# Improving a Nanobody Against a DNA-Repair Methyltransferase, One Variant at a Time

A tryptophan is the most distinctive feature of this site: a broad aromatic side chain on a target helix, with lysines, a glutamate and small alanines on the helices around it. Nearby loops add greasy residues such as isoleucine, valine and phenylalanine. A binder therefore meets both oily surface and a good deal of charge.

The target is methylated-DNA--[protein]-cysteine S-methyltransferase from an Actinomycetota bacterium, and the binder is a nanobody. The structures and binding effects described here are all computed predictions; none has been measured.

Target sequence: MRPKPVELSADSFNTTNGTGWIIFSDRGLRALKLPKTGAKQPAGTRLKKTNISKMLEAYFKGKKTVFDAKIDWSQYSEFEKKTLAGCAQIKYGEKISYKELARKIKSDKAFRAVGNALNKNRLPGIIPCHRIVRSDGSPGGFASGETTKKRLLELEKI

Starting nanobody: QVQLQESGGGTVQPGGSLKLSCSAAPEIRSRISAVGWFRQAPGQEREFVAGISSKFGFEYYADSVKGRFTISRDNAMNAVYLQMNSVKAEDTAVYYCAAAKGVYSWDDEKEYDYWGQGTQVTVSS

In silico complex, binder last:
């Protein structure tokens, strides 16, 4: 007996707020562990270099960065993929409302369902769900917490 | 003047396979990042089949073709392909490719800026 392990690789990137980790499979990017002091290599991963780590370092320094990398979509429902793919089209430094995103993807579901789908995002910053805000401009919820969302918005100066 | 061109249509037996191509004229390649395939059978409205975006490798399929059709993209961004496997009589249609800078609702024809002229696929025994 040896169950087939999920083959995950990880690479680190360094910022003034600590070390972050990008986790990926042969299907693409899978999860981002946001920078924090003392962060260690995620369990069950092999070290493997990726160019995305350099892009992440630049992004967290406040440099305008456009991520374009294959994502491992296998952990998402169809509605989650549709919502996150729509979210991915919002450009650096821009924001739209939850209502506007729901309208653009022609969701027949309540915008709460859109928000729940956005909260499934495992790649904060890369898939830019922080750019989806309430109609009054307030941040709204976020998978990695409201404080993290505010930091990402401030990083992009919006 | 042709800005998108489909190719690869033809006659195929039920259960068989066929590969369609969609290529964009050089002058529009920088203005598109999303390609969708639509089809129209005689007497029916045009319907969405599959779509692909260069953004994050996203692919989306109509329920009627999931597991049978695969959409893919040339790494050089020269062409998008629709691999049609396990074809059925219901797949008989004219297939169109369509392209846009980005697509939020894949089955909404109004989101697509460029359209090909279509290629006939006929599934018959």
């Amino acid at each position: 007996m040896r169950p087939k392990p999920v083959e995950l690789s990880a690479d680190s990137f360094n910022t003034t707020n600590g070390t972050g980790w990008i986790i990926f499979s042969d299907r693409g990017l899978r999860a981002l562990k946001l920078p924090k002091t003392g962060a260690k290599q995620p369990a069950g991963t092999r070290l493997k270099k990726t160019n995305i780590s350099k892009m992440l370092e630049a992004y967290f320094k406040g440099k305008k960065t456009v991520f374009d990398a294959k994502i491992d979509w296998s952990q998402y429902s169809e509605f989650e993929k549709k919502t996150l793919a729509g979210c991915a089209q919002i450009k650096y430094g821009e924001k739209i409302s939850y209502k506007e995103l729901a309208r653009k993807i022609k969701s027949d579901k309540a915008f709460r369902a859109v928000g729940n789908a956005l909260n499934k995002n495992r790649l904060p910053g890369i898939i830019p769900c922080h750019r989806i805000v309430r109609s009054d401009g307030s941040p709204g919820g976020f998978a990695s917490g409201e404080t993290t969302k505010k930091r990402l918005l401030e990083l992009e100066k919006i | 003047q042709v800005q998108l061109q489909e190719s690869g249509g033809g006659t195929v037996q039920p259960g068989g396979s066929l590969k369609l191509s969609c290529s964009a004229a050089p002058e529009i390649r920088s203005r598109i990042s999303a390609v969708g395939w639509f089809r129209q059978a005689p007497g029916q409205e045009r319907e969405f089949v599959a779509g692909i975006s260069s953004k994050f490798g996203f692919e989306y399929y109509a329920d009627s073709v999931k597991g049978r059709f695969t959409i893919s993209r040339d790494n050089a961004m020269n062409a998008v392909y629709l691999q049609m496997n396990s074809v059925k009589a219901e797949d008989t249609a004219v297939y169109y490719c369509a392209a846009a800078k980005g697509v939020y609702s894949w089955d909404d024809e109004k989101e697509y800026d460029y359209w090909g002229q279509g290629t006939q696929v006929t599934v018959s025994s």

Residues are numbered sequentially along each chain, not by an antibody scheme. The tryptophan is the target's W73. In the starting model, binder F58 in CDR2 lies against W73, K81 and A85. Its neighbor F56 reaches F67, I71, A88 and I126, while Y104 in CDR3 covers G86, Q89, K104 and I105.

Each variant below is built on the current lead, which at first is the starting design. A variant predicted to bind better becomes the new lead; otherwise the lead stays as it is.

## 1. G102D + Y104V

G102D + Y104V, when placed in the current lead, is predicted to shift binding to the target strongly and unfavorably. Both mutations are in CDR3. Binder G102 only grazes the target's Q89, whereas Y104 lies across G86, Q89, K104 and I105. The variant's model doesn't settle into a reliable pose, so its new contacts can't be read. Valine is smaller than tyrosine and has no aromatic ring, which may cost some of that coverage, but the pair can't be split into separate effects. The lead is unchanged.

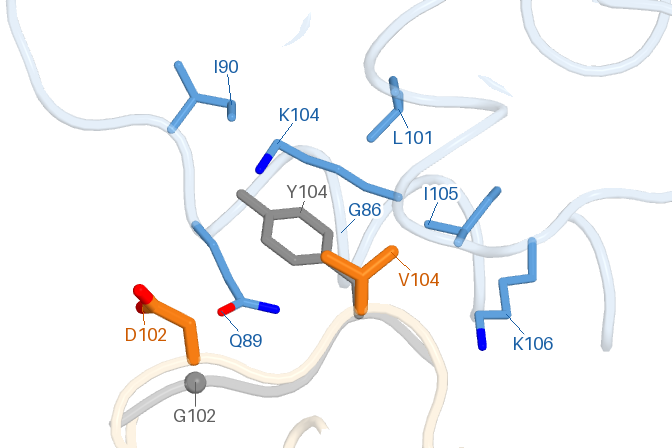
G102D and Y104V laid onto the earlier design's pose, with the old side chains in gray, the new ones in orange and target residues including G86, Q89, K104 and I105 in blue. Throughout, dashed lines are the polar contacts of just the one model drawn; some don't hold up in repeat predictions, and the text doesn't count them.

## 2. D108W

It would seem, by prediction, that D108W leaves affinity for the target much lower. Binder D108, in CDR3, sits against the target's K106 and forms a salt bridge with it. The tryptophan variant gives no dependable pose. A likely reason is charge: tryptophan is bulky and neutral, so it can't replace the aspartate's ionic partnership with a lysine. D108 stays in the lead.

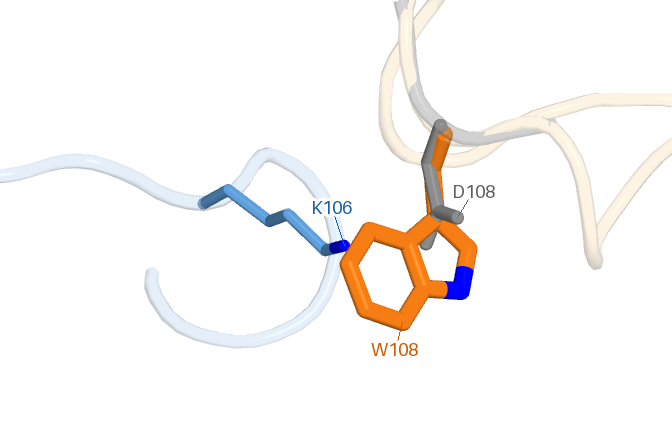
D108W laid onto the earlier design's pose, with the target's K106.

## 3. F56L + V103I

The predicted binding call for F56L + V103I against the target is a loss. In CDR2, binder F56 touches F67, I71, A88 and I126, and its backbone hydrogen-bonds with I71 and W73. In CDR3, V103 contributes a backbone hydrogen bond to Q89. The variant's pose is too uncertain to show what becomes of these contacts. Both mutations swap one hydrophobic residue for another, so simple polarity offers no explanation, and neither can be blamed alone. The lead keeps F56 and V103.

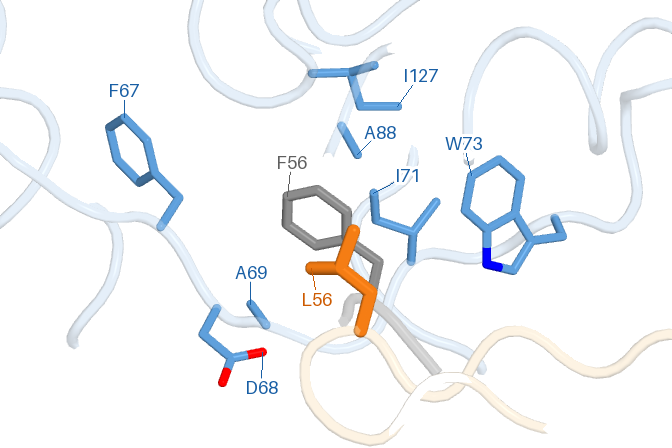
F56L laid onto the earlier design's pose, with target residues including F67, I71, W73 and A88.

## 4. S53L + F58M

S53L + F58M, when placed in the current lead, is predicted to shift binding to the target favorably. Both positions are in CDR2. Binder S53 has no steady contact beforehand; as leucine it rests against the target's Q89. M58 keeps the same neighbors as F58, namely W73, K81 and A85. A framework salt bridge between binder K66 and target E78 disappears, yet the overall prediction still improves. The added hydrophobic contact from L53 may help, though the two mutations aren't separated here. Both are carried forward.

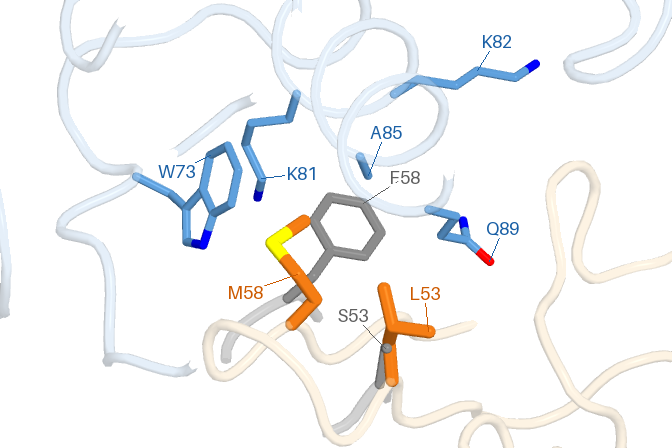
F58M and S53L, with target residues including W73, K81, A85 and Q89.

## 5. G102R

It would seem that G102R leaves predicted affinity for the target higher. Glycine at this CDR3 position has no side chain to offer and only brushes Q89. The arginine lies along the target's K91 and forms a salt bridge with E94. Elsewhere, binder S33 gains a hydrogen bond to Q89 and K55 reaches V66 and D68, while L53 lets go of Q89. Binder K101 also no longer sits close to the like-charged K91. The new pairing of opposite charges with E94 is a plausible source of the gain. R102 joins the lead.

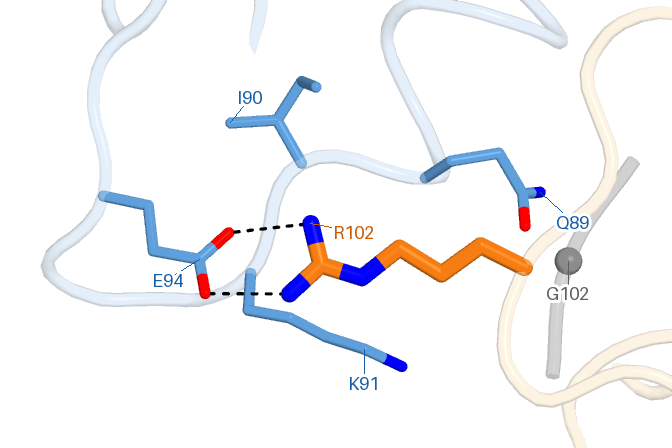
G102R, with the target's Q89, I90, K91 and E94.

## 6. S33L + Y104G

The predicted binding call for S33L + Y104G against the target is a large loss. Binder S33, in CDR1, hydrogen-bonds to the target's Q89, and Y104 in CDR3 spans G86, Q89, K104 and I105. No trustworthy pose emerges for the variant. Leucine's side chain can't hydrogen-bond and glycine has almost no side chain, so both sites plausibly lose something, but their shares remain unknown. The lead doesn't change.

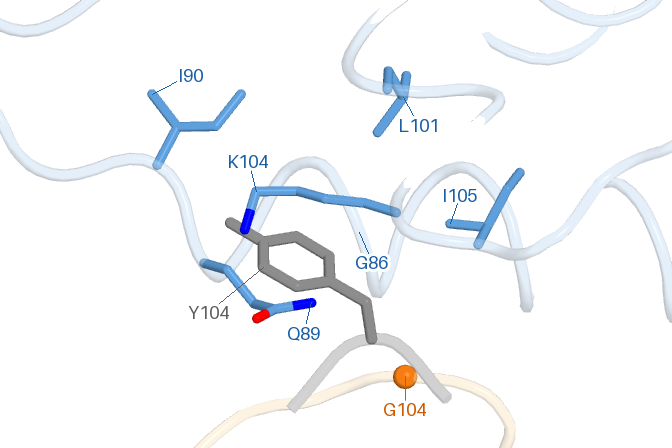
Y104G, with target residues including G86, Q89, K104 and I105.

## 7. S54H + R102Y

S54H + R102Y, when placed in the current lead, is predicted to shift binding to the target strongly and unfavorably. Binder S54, in CDR2, makes only slight contact with the target's D68. R102, in CDR3, rests on K91 and pairs with E94. The model finds no pose firm enough to interpret. Tyrosine lacks arginine's positive charge and so can't keep the salt bridge, which may contribute, but this variant doesn't separate that change from S54H. Neither mutation is kept.

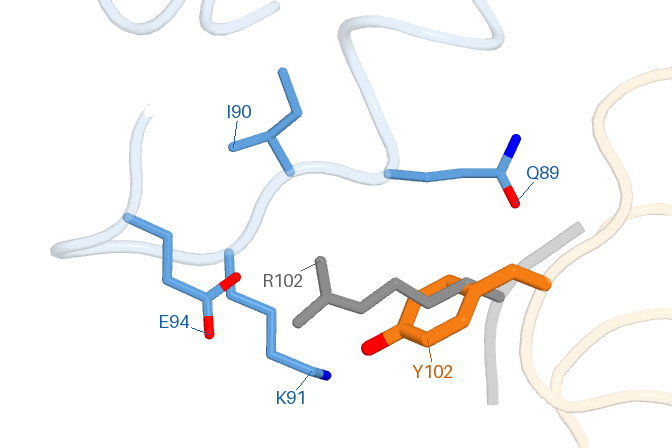
R102Y, with the target's Q89, I90, K91 and E94.

## 8. S33Q

It would seem that S33Q leaves predicted affinity for the target lower. The small CDR1 serine hydrogen-bonds to the target's Q89. The glutamine that replaces it merely skims Q89 and K91, and binder K55 also loses its contact with V66. Glutamine is polar too, so polarity alone isn't enough here; its greater size may suit this spot less well. S33 remains in the lead.

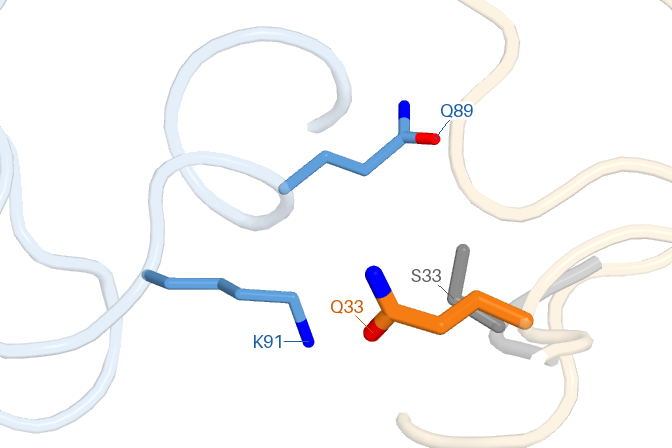
S33Q, with the target's Q89 and K91.

## 9. Y104S

The predicted binding call for Y104S against the target is a large loss. This variant changes position 104 alone. The binder's tyrosine covers G86, Q89, K104 and I105 on the target, and with serine the model no longer yields a clear pose. Serine retains a hydroxyl group but has no aromatic ring, which suggests that the ring and its bulk matter more than the hydroxyl. Y104 stays.

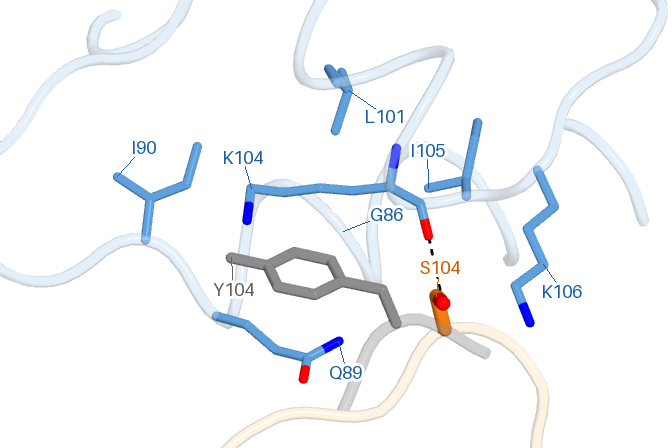
Y104S, with target residues including G86, Q89, K104 and I105.

## 10. R102Y

R102Y, when placed in the current lead, is predicted to shift binding to the target strongly and unfavorably. Here the mutation stands alone, without S54H. Binder R102 has been sitting against K91 and pairing with E94; the tyrosine variant has no reliable pose from which to read replacements. Loss of the positive charge facing E94 is a reasonable partial explanation. The result also shows that tyrosine at 102 is predicted to be harmful by itself. R102 is retained.

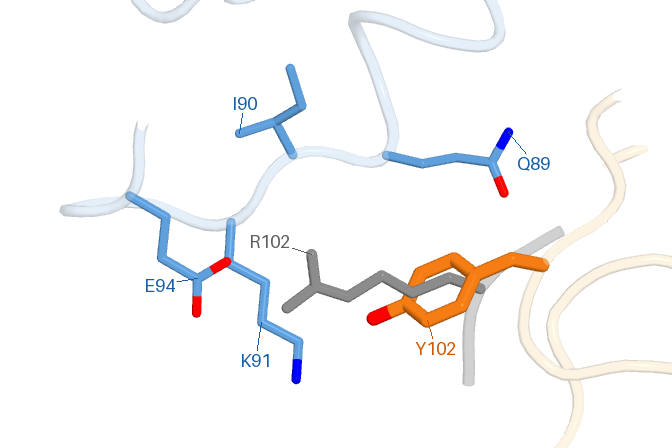
R102Y, with the target's Q89, I90, K91 and E94.

## 11. F56L

It would seem that F56L leaves predicted affinity for the target much higher. In the current lead, binder F56 touches F67, I71, W73, A88 and I126, with backbone hydrogen bonds to A69, I71 and W73. L56 keeps only its contact with I71 and the backbone bond to W73. Around it, L53 now meets A85, and K55 gains a backbone hydrogen bond with A69.

The contacts don't clearly explain so large a gain, since position 56 itself loses more than it keeps. The same mutation was part of a losing pair earlier, but it came with V103I and in a different lead. Here, L56 is carried forward.

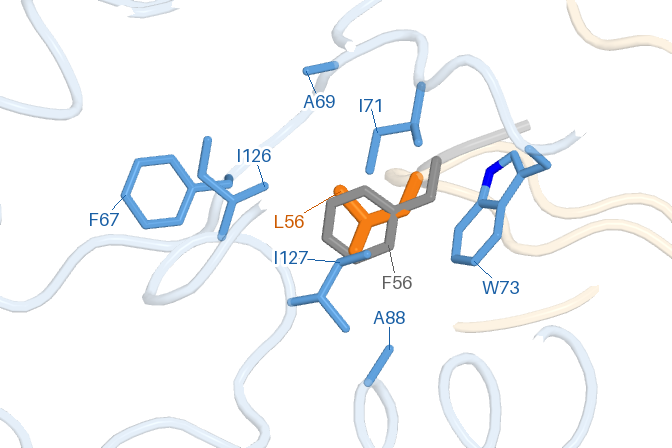
F56L, with target residues including F67, I71, W73, A88 and I126.

## 12. R102K

The predicted binding call for R102K against the target is a loss. In the new lead, binder R102 does several things at once: its side chain hydrogen-bonds to the backbone of Q89, it lies against Q89 and K91, and it pairs with E94, despite sitting near the like-charged K91. Lysine keeps only the salt bridge. L53 picks up Q89, but Y104 loses its contacts with Q89 and I90. Positive charge alone therefore seems insufficient, and arginine's larger polar end group may be what supports the extra contacts. R102 stays.

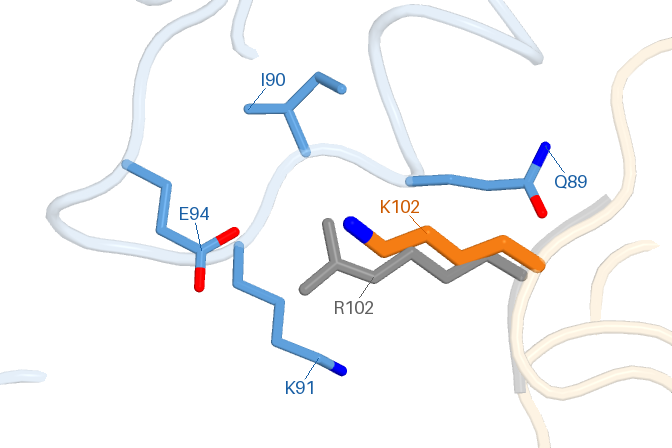
R102K, with the target's Q89, I90, K91 and E94.

## 13. R102T

R102T, when placed in the current lead, is predicted to shift binding to the target unfavorably. Threonine is short and uncharged. It makes only faint contact with the target's Q89 and K91, and arginine's salt bridge with E94 and hydrogen bond to the Q89 backbone are both gone. Lost charge and reach offer a sensible explanation. Still, tyrosine, equally neutral, fell further in the earlier lead, so missing charge may not be its only problem. The lead keeps R102.

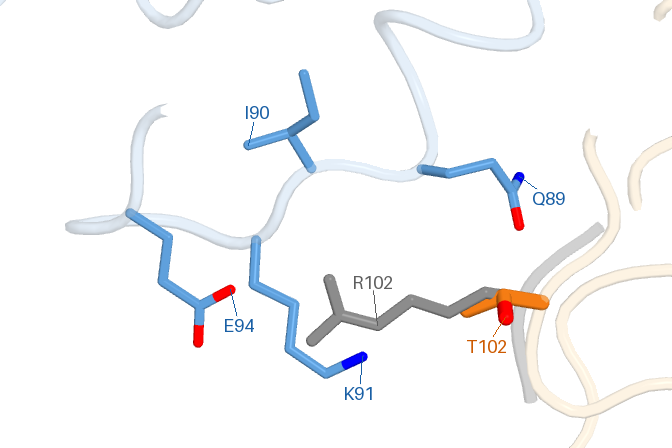
R102T, with the target's Q89, I90, K91 and E94.

## 14. L53N

It would seem that L53N leaves predicted affinity for the target much lower. Binder L53 rests on the target's A85; asparagine gives that up and only lightly meets Q89. The surroundings shift as well. S33 loses its hydrogen bond to Q89 and K55 its contact with V66, while L56 trades I71 for A88 and gains a backbone hydrogen bond with I71. D108 also moves against K106. A polar side chain is probably a poor substitute for leucine beside an alanine. L53 remains.

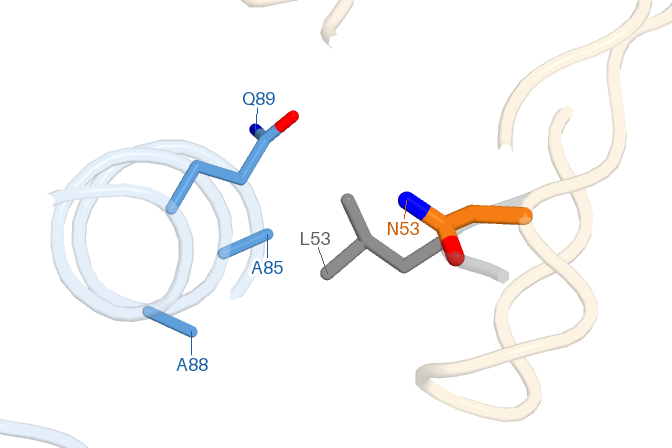
L53N, with the target's A85, A88 and Q89.

## 15. L53S

The predicted binding call for L53S against the target is a large loss. This mutation restores the starting residue at position 53 while leaving the rest of the lead intact. Serine finds no steady partner, so the contact with A85 vanishes. L56 gains backbone hydrogen bonds with A69 and I71, but K55 loses its own with A69. The small, polar serine lacks leucine's hydrophobic surface, which fits the fall. L53 is retained.

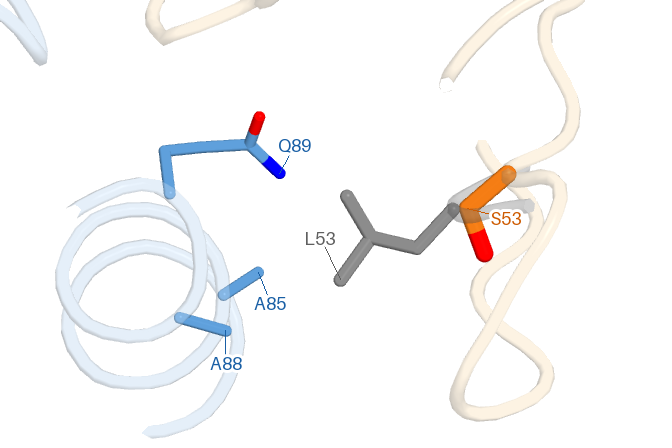
L53S, with the target's A85, A88 and Q89.

## The design that remains

The best design overall is the lead set by F56L. It carries S53L, F56L, F58M and G102R, and is predicted to bind far better than the starting nanobody.

Final nanobody: QVQLQESGGGTVQPGGSLKLSCSAAPEIRSRISAVGWFRQAPGQEREFVAGILSKLGMEYYADSVKGRFTISRDNAMNAVYLQMNSVKAEDTAVYYCAAAKRVYSWDDEKEYDYWGQGTQVTVSS

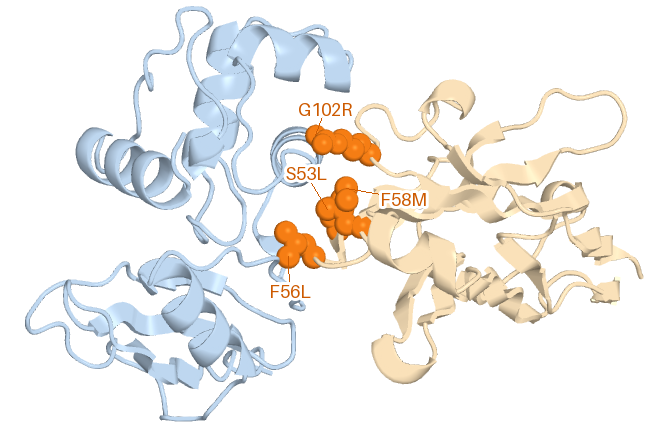
The whole final complex, with the target in pale blue, the binder in pale orange and the side chains that differ from the start as orange spheres.

## What this target wants from a binder

The predictions favor a nanobody that joins a hydrophobic CDR2 to a CDR3 carrying one aromatic and two well-placed charges.

In CDR2, position 53 favors leucine beside the target's A85; both polar replacements are predicted to be much worse. Position 56 favors leucine over phenylalanine in the later lead, though the reason is unclear and the earlier paired result urges caution. Methionine at 58 keeps contact with W73, K81 and A85, but its own contribution was never isolated.

In CDR3, position 102 favors arginine, which can pair with E94 and also engage Q89. Lysine keeps the charge but not the other contacts, while threonine and tyrosine lose the salt bridge. Position 104 favors tyrosine: serine alone is predicted to be much worse, and the valine and glycine variants point the same way, although each came with a second mutation. At 108, an acidic residue suits K106, and tryptophan is a poor replacement.

In CDR1, a small serine at 33 is favored over the longer glutamine for meeting Q89.

The predictions advise against trimming the CDR3 aromatic, removing the charges that face E94 and K106, or placing small polar residues at 53. They also show that counting contacts isn't enough, because the leucine at 56 touches less of the target yet is predicted to improve binding greatly.